Student: The target is an ESAT-6-like protein from an unclassified Sarcina, possibly just one domain, and the binder is a 93-residue miniprotein.

Target: MSDIAVNIASLSQSCENNRKNTIKLAEQRELLEKVADDLSRKWEGIASNSYFGRFNVKQDTLATVINGMQDVVNYEHKAVQIYRDANRIVNGLIDEMF

Starting binder: SKEEAVKFLGALFNKLVRKFEGKEWSPEEKARKKKILGPAMVVIGIMFAELLTDDEEKVREAGDEAVAVANSDKSIKEIAEEIIAIVAKLVND

Backbone model:
């Protein structure tokens, strides 16, 4: 039983760490987008167009990574809930029947 | 990961199986406890199936298969092992 409880606590900690990291990365991506928007208004020409084209591709790639991280956080949150509920059911059965 | 979920399910079922097999029960007590443990393991199995896939039809099929196993004349250990296997099939989908 202690191994089961330790596994639940470990997953809960991983979920919280992943949630915090996902939020921080999303905030940094949004800040970079704002800075790029401000710069694009001040920097003109053919080199600017090429730079912001490549920047936008990298931003789209980062957004995809962030979305994947959110999917992992959602799975981990659901898993913590299922593990806790199932563990509670099993412990209740043991207490009543054994 | 999904593989870890199956391992966690296995740990829960093994705890139940060890408690059931760790004592000598009368035949009547064995039958009575099996009538409770079988459905309980099906419910837990369905909970884990829902974690492993968003495909409601696959969850329903796994649940139906688990019910059939729980209603069989197999031992509690065999029932637990087979329900774990049913749920484990969902890891790769």
């Amino acid at each position: 039983m202690s191994d089961i409880a330790v596994n639940i606590a470990s997953l809960s900690q991983s979920c919280e760490n992943n949630r915090k990291n996902t939020i921080k990365l999303a905030e940094q991506r949004e800040l970079l987008e704002k800075v790029a928007d401000d710069l694009s208004r001040k920097w003109e020409g053919i080199a600017s167009n090429s730079y912001f084209g490549r920047f936008n591709v990298k931003q789209d790639t980062l957004a995809t990574v962030i979305n994947g991280m959110q999917d992992v956080v959602n799975y981990e949150h659901k898993a913590v809930q299922i593990y806790r509920d199932a563990n509670r059911i099993v412990n209740g059965l043991i207490d009543e029947m054994f | 990961s999904k593989e870890e979920a199956v391992k966690f399910l296995g740990a829960l079922f093994n705890k139940l199986v060890r408690k059931f097999e760790g004592k000598e029960w009368s035949p009547e007590e064995k039958a009575r406890k099996k009538k409770i443990l079988g459905p309980a393991m099906v419910v837990i199995g369905i909970m884990f199936a829902e974690l492993l896939t968003d495909d409601e039809e696959k969850v329903r099929e796994a649940g139906d298969e688990a019910v059939a196993v729980a209603n069989s004349d197999k031992s509690i250990k065999e029932i637990a092992e087979e329900i774990i296997a049913i749920v484990a099939k969902l890891v790769n989908d």

Where do they meet?

Tutor: The binder's first two helices lie against a mostly helical site: the target's N-terminal region around Ile4 and Ile8, and its stretch from Tyr75 to Phe98. All structures and binding outcomes here are computed, not measured. Each round mutates the baseline, the best binder so far.

Student: Binder Phe8 touches target Ile4, Ile8 and Tyr83; Leu16 touches Val90 and Leu93; Leu51 touches Tyr75, Lys78, Ala79 and Ile82. Say we introduce Phe8Trp/Leu16Phe/Leu51Met. Gain, loss or no real change?

Tutor: A large predicted loss, with no reliable binding arrangement. Larger rings may crowd the interface, but no single mutation can be blamed. The baseline stays.

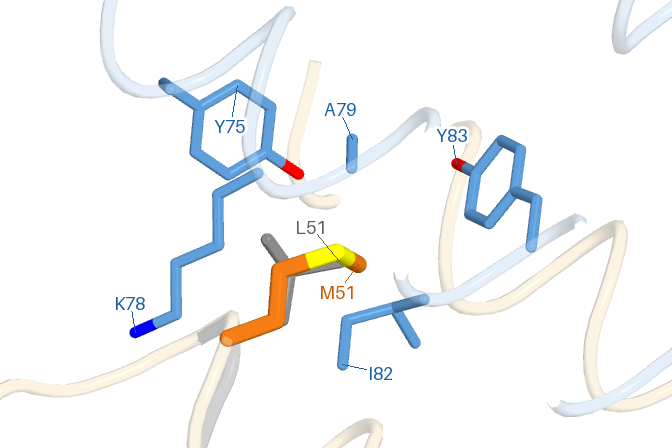
Leu51Met overlaid on the earlier pose near Tyr75 and Ile82, with the old side chain gray, the new orange and target residues blue. In every panel, a dashed line is a polar contact in that particular model; the text counts only contacts that most of the models share.

Student: Leu12, in the binder's first helix, rests against target Ile4, Ala86, Asn87 and Val90. Might Leu12Phe bind more poorly?

Tutor: Yes, much poorer binding is expected, so Leu12 stays. The complex cannot be placed confidently, leaving no contacts to explain why.

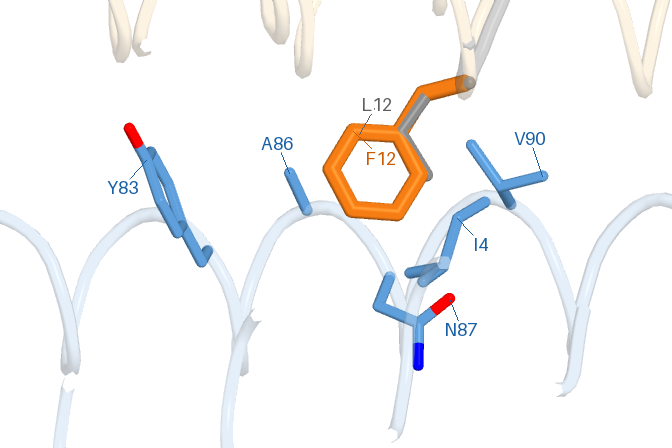
Leu12Phe overlaid on the earlier pose near target Ile4, Ala86 and Val90.

Student: The binder's loop residue Trp25 leans on target Phe98. Does Trp25Leu weaken binding?

Tutor: No, predicted binding looks unaffected. Leucine makes no lasting contact, while binder Lys23 now meets Phe98, so the large ring seems dispensable. The baseline is unchanged.

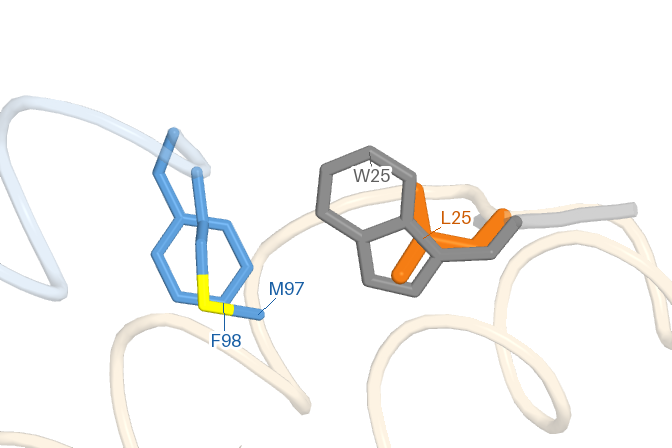
Trp25Leu beside target Met97 and Phe98.

Student: Ile36, in the binder's second helix, touches target Met97. Should Ile36Phe go into affinity maturation?

Tutor: No, it is predicted to undermine binding. The ring reaches both Leu93 and Met97, and binder Lys23 replaces Lys33 against Phe98. Extra hydrophobic bulk apparently brings no benefit here.

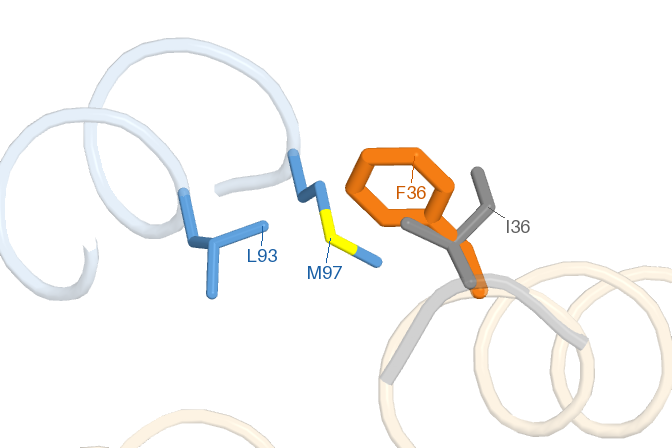
Ile36Phe beside target Leu93 and Met97.

Student: Binder Lys19 lies against target Ile94 and Phe98. Is Lys19Thr harmful or helpful?

Tutor: Harmful in the prediction, so lysine stays. Threonine touches the same pair, so the contacts don't explain it. Perhaps a short, branched side chain covers them less well or suits the helix less.

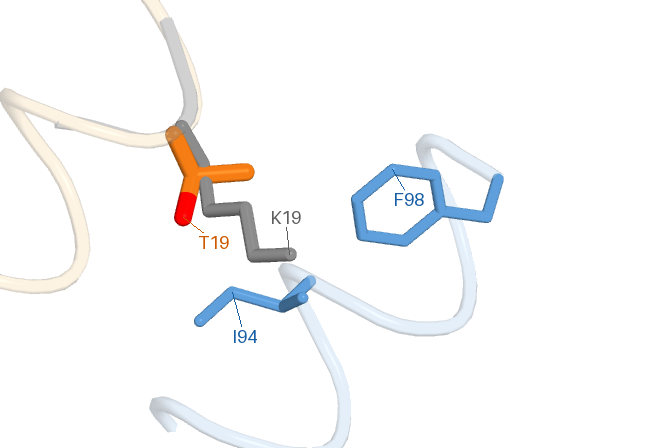
Lys19Thr near target Ile94 and Phe98, with the old binder overlaid on the new pose.

Student: Binder Ala5 nestles against target Tyr83, with a backbone hydrogen bond. Lys15 touches Met1 and Ile94 and hydrogen-bonds to Asn91, while Leu51 sits among Tyr75, Lys78, Ala79 and Ile82. What would Ala5Lys/Lys15Phe/Leu51Tyr do to binding?

Tutor: The prediction is a large loss, without a trustworthy pose, so none is kept. Crowding at 5 or 51 could contribute, as could phenylalanine's inability to hydrogen-bond to Asn91.

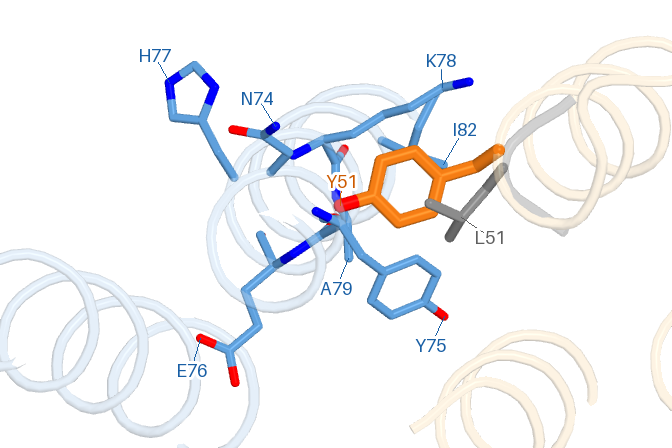
Leu51Tyr overlaid on the earlier pose near target Tyr75, Lys78 and Ile82.

Student: Back to binder Ile36, against target Met97. Would you expect Ile36Lys to bind more poorly?

Tutor: No, it is predicted to bind better and becomes the baseline. Lys36 forms a salt bridge with target Glu96. Binder Lys23 takes over from Phe20 and Lys33 at Phe98, and Lys33 loses its hydrogen bond to Met97's backbone. The charge pair, which neither isoleucine nor phenylalanine can make, probably outweighs those losses.

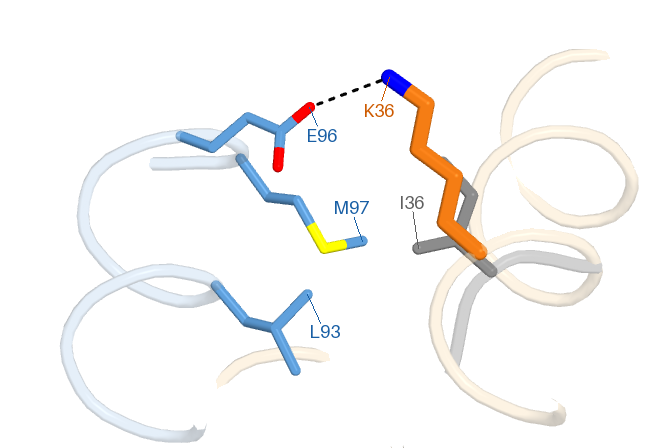
Ile36Lys beside target Leu93, Glu96 and Met97.

Student: Binder Leu12 still touches target Ile4, Ala86, Asn87 and Val90. On this baseline, does Leu12Phe weaken binding?

Tutor: No, it strengthens predicted binding and is carried forward. Phe12 keeps all four partners and adds Tyr83, plausibly filling the space between the target's helices better. Binder Ser1 loses its backbone hydrogen bond to Tyr75, and Phe48 leaves Ala86. Only Lys36 distinguishes this from the earlier attempt, and the contacts don't explain the reversal. A mutation's predicted effect can depend on its background.

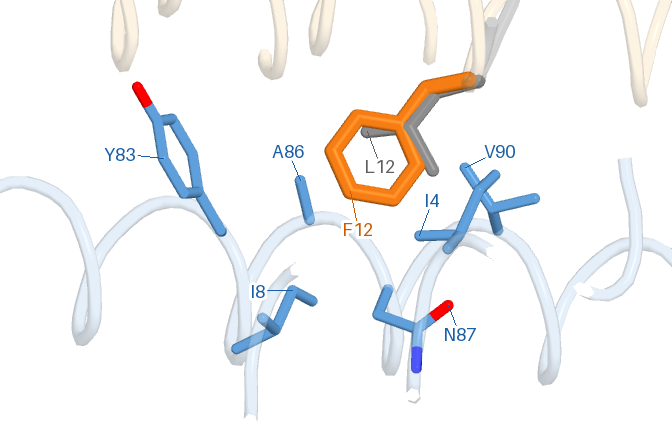
Leu12Phe among target Ile4, Tyr83, Ala86, Asn87 and Val90.

Student: With binder Phe12 touching those five target residues, is Phe12Val worth including in maturation?

Tutor: No, it seems to undermine modelled binding. Valine retains only Ile4, apparently too short to reach the other helix. Binder Phe48 regains Ala86 and Lys33 its bond to Met97, evidently without compensating.

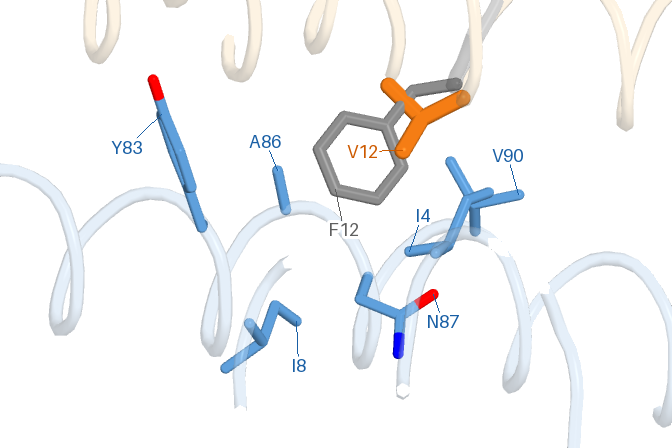
Phe12Val among target Ile4, Tyr83, Ala86 and Val90.

Student: Ile46, in the binder's second helix, has no consistent target partner. Is Ile46Thr helpful or harmful?

Tutor: Neither; it is predicted to be roughly neutral and isn't adopted. Threonine also stays clear of the target, which probably explains why its polarity matters little.

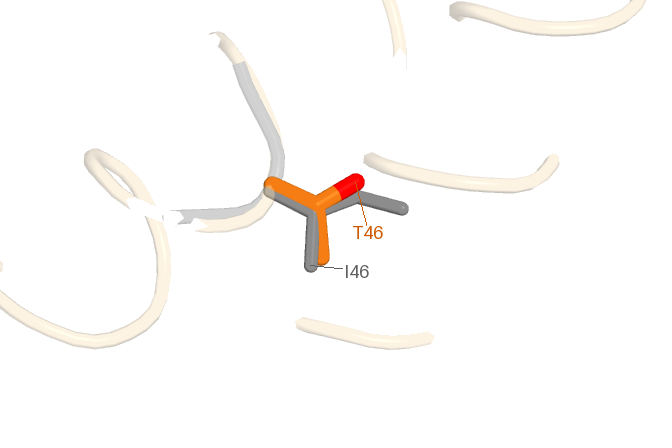
Ile46Thr, with no target residue close enough to draw.

Student: Lys7, in the binder's first helix, also lacks a regular partner. Say we make Lys7Ala. Gain, loss or no real change?

Tutor: No real change is predicted, and the baseline stands. Alanine finds no partner either, so this charge appears unimportant to the interface.

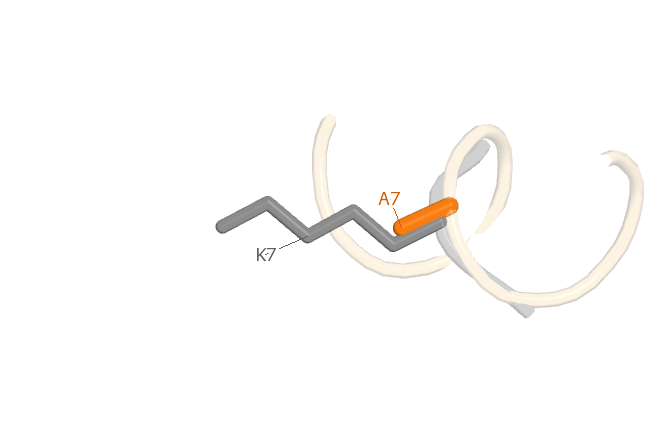
Lys7Ala, with no target residue within drawing range.

Student: Binder Ile44 meets target Ile89. Might Ile44Leu bind less well?

Tutor: No, similar binding is expected, so Ile44 stays. Leucine keeps Ile89 and adds Ala86, which binder Phe48 also regains, but Leu37 loses Met97 and Met47 loses Ile82. It looks like an even trade in hydrophobic packing.

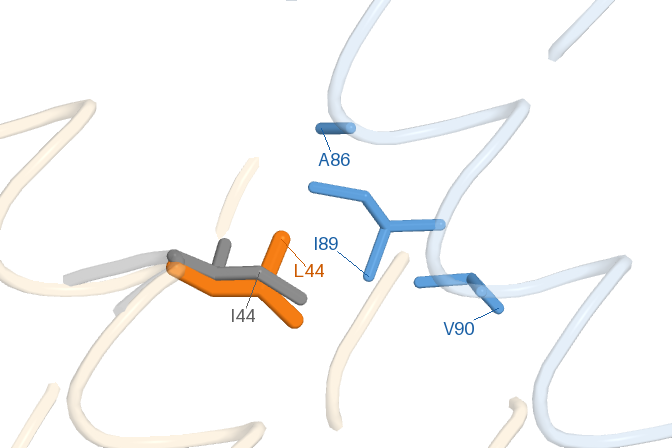
Ile44Leu beside target Ala86, Ile89 and Val90.

Student: Binder Ala5 still sits against target Tyr83, with its backbone hydrogen bond. Does Ala5Gln weaken binding?

Tutor: Yes, greatly, by prediction, so it is dropped. Glutamine touches Tyr75 and Tyr83 and hydrogen-bonds to Tyr75. Binder Leu51 gains a backbone bond to Tyr75, while Lys2 loses that residue. The backbone bond to Tyr83 disappears, and I suspect the space is too tight for a long side chain.

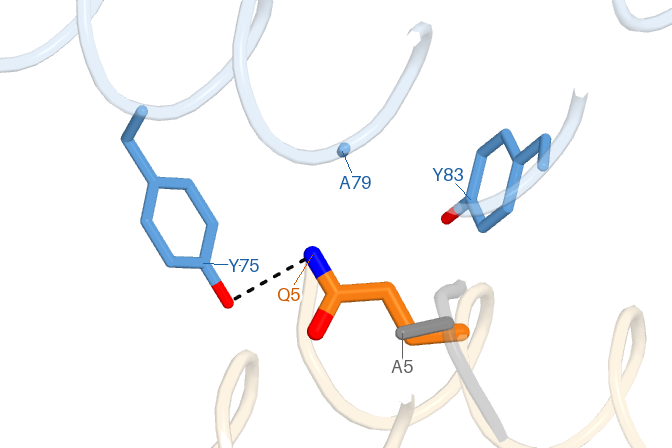
Ala5Gln beside target Tyr75, Ala79 and Tyr83.

Student: Binder Ala5 faces target Tyr83, while Pro39 and Val43 in the second helix have no stable partners. Should Ala5Ser/Pro39Gly/Val43Lys go into maturation?

Tutor: Yes, the set boosts predicted binding and becomes the baseline. Ser5 stays against Tyr83 and hydrogen-bonds to both Tyr75 and Tyr83. Gly39 makes no regular contact, Lys43 reaches Ile89, and binder Lys36 adds Leu93. Serine may offer polarity without glutamine's bulk, and lysine's long stem can cover a hydrophobic neighbor, but the credit cannot be divided.

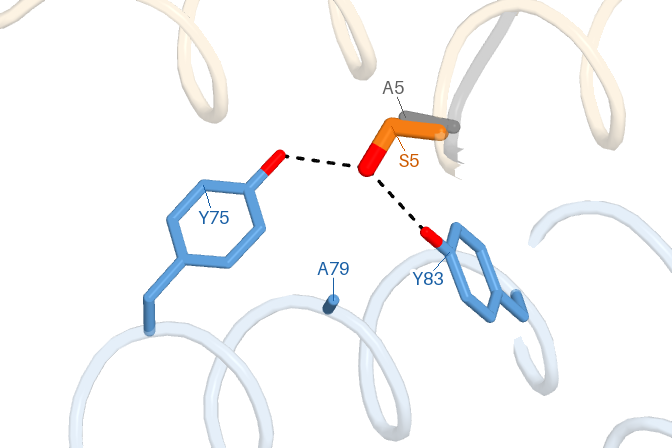
Ala5Ser beside target Tyr75, Ala79 and Tyr83.

Student: Binder Met47 spans target Ile82, Asp85, Ala86 and Ile89. Would Met47Leu harm or help the complex?

Tutor: Neither, according to the prediction, and Met47 stays. Leucine keeps only Ile82. Binder Phe8 loses Ile8, while Glu50 gains a backbone hydrogen bond to Lys78. Methionine's wider reach appears not to be essential.

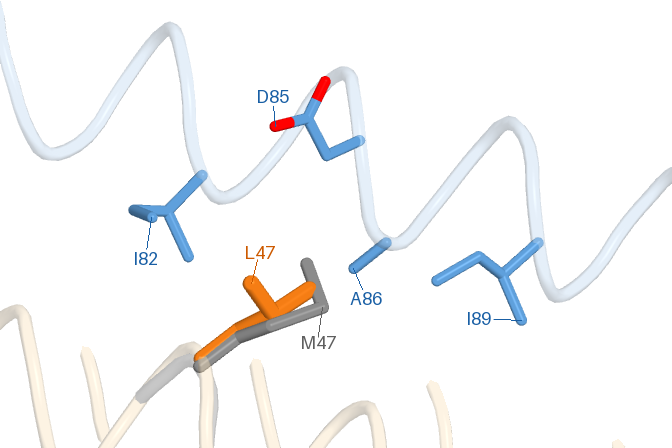
Met47Leu beside target Ile82, Asp85, Ala86 and Ile89.

Student: Binder Phe8 now touches target Asn7, Ile8 and Tyr83, Phe12 has its five partners, and Phe48 touches Ile82 and Tyr83. Is Phe8Tyr/Phe12Ala/Phe48Leu a gain, a loss or no change?

Tutor: A predicted loss, so all three phenylalanines stay. Tyr8 shifts to Tyr83, Ala86 and Asn87, hydrogen-bonding to Asn87. Ala12 only grazes Ile4 and Val90, Leu48 keeps just Tyr83, and binder Ser5 loses its bond to Tyr75. Shrinking position 12 is a plausible cause, given the valine result, though the others may contribute.

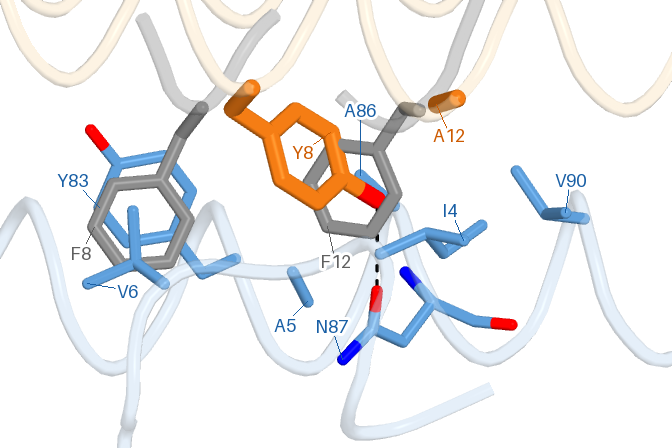
Phe8Tyr and Phe12Ala near target Ile4, Tyr83, Ala86 and Asn87.

Student: Binder Phe20 only brushes target Phe98. Is Phe20Pro likely to bind more poorly?

Tutor: No, predicted binding is similar, and the baseline holds. Pro20 rests against Phe98 and binder Lys33 regains its bond to Met97, while Lys19 loses Ile94 and Lys23 loses Phe98. Proline usually disrupts helices, but may be tolerated this near a helix's end.

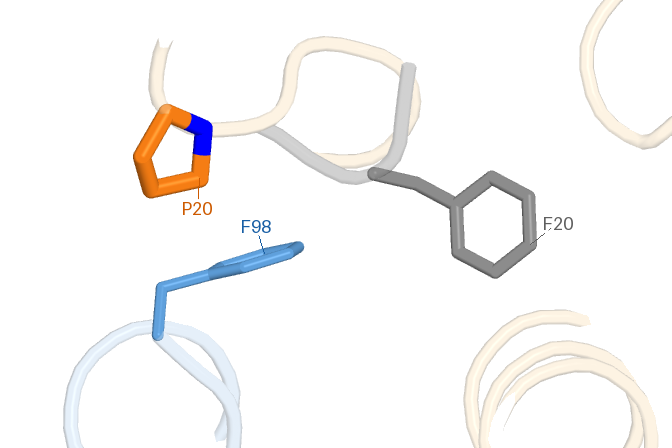
Phe20Pro near target Phe98, with the old binder overlaid on the new pose.

Student: Binder Lys2 touches target Tyr75, Lys15 touches Ile94 and hydrogen-bonds to Asn91, and Lys19 covers Ile94 and Phe98. Does Lys2Arg/Lys15Ile/Lys19Arg weaken binding?

Tutor: No, computed binding looks unaffected, and the lysines stay. Both arginines keep the old partners, as suits long, positive replacements. Ile15 trades its partners for Ile4, so the Asn91 bond seems dispensable in this combination.

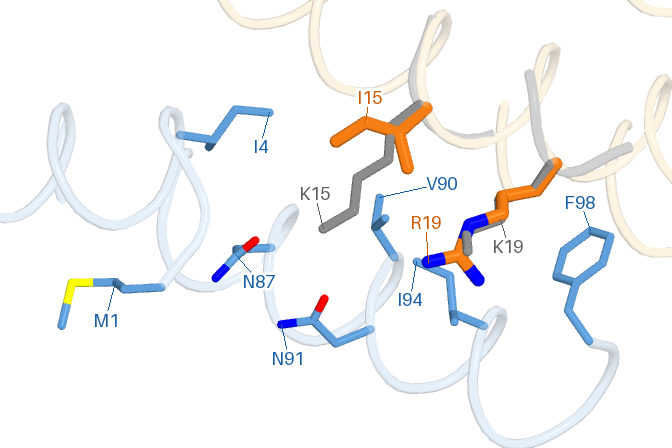
Lys15Ile and Lys19Arg near target Ile4, Asn91, Ile94 and Phe98.

Student: Binder Phe12 bridges target Ile4 and the Tyr83 to Val90 stretch, Lys15 meets Asn91 and Ile94, and Ile44 meets Ile89. Should Phe12Leu/Lys15Asp/Ile44Thr be taken into maturation?

Tutor: No, it is predicted to undermine binding. Leu12 retains Ile4, Ala86 and Val90 but loses Tyr83 and Asn87. Asp15 loses Asn91 and scarcely reaches Ile94, while Thr44 only skims Ala86 and Ile89. Thinner hydrophobic coverage is a likely reason, though no mutation is isolated.

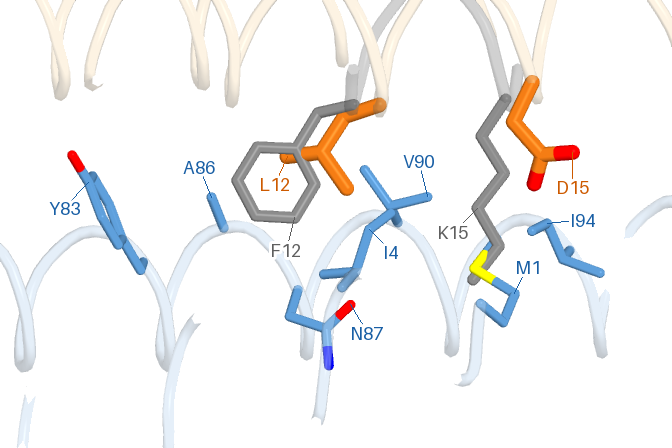
Phe12Leu and Lys15Asp near target Ile4, Tyr83, Val90 and Ile94.

Student: Which design comes out best overall?

Tutor: The one carrying Ala5Ser/Leu12Phe/Ile36Lys/Pro39Gly/Val43Lys. It has a confidently modelled interface and is predicted to bind far better than the starting binder.

Final binder: SKEESVKFLGAFFNKLVRKFEGKEWSPEEKARKKKKLGGAMVKIGIMFAELLTDDEEKVREAGDEAVAVANSDKSIKEIAEEIIAIVAKLVND

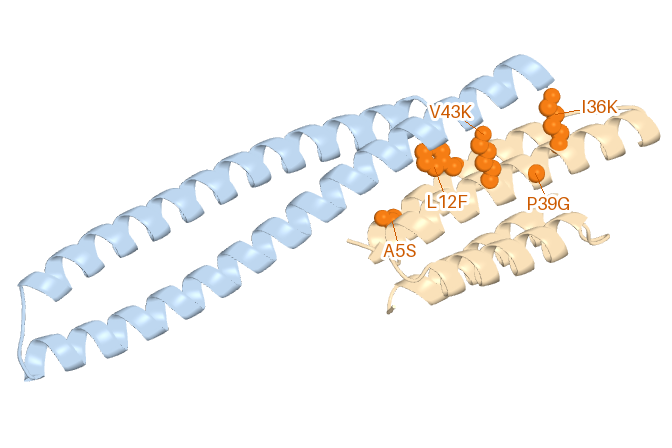
The final complex, with the target pale blue, the binder pale orange and side chains that differ from the start as orange spheres.

Student: So what does this target want from a binder?

Tutor: The predictions favor a hydrophobic center with polar partners at its ends. Binder Phe8, Phe12 and Phe48 surround target Tyr83, while Leu16, Ile44, Met47 and Leu51 cover the helix that carries it. Position 12 does best with phenylalanine, at least once Lys36 is present. Position 36 favors lysine, paired with target Glu96, and position 19 suits a long, positive side chain over Ile94 and Phe98. Position 5 favors something small beside Tyr75 and Tyr83, with serine appearing in the best combination. Binder positions 7, 20, 25 and 46 tolerate the substitutions tried, and leucine serves at 44 or 47.

The predictions argue against long side chains at 5, small ones at 12, threonine at 19 and phenylalanine at 36, and suggest caution about enlarging several interface residues at once.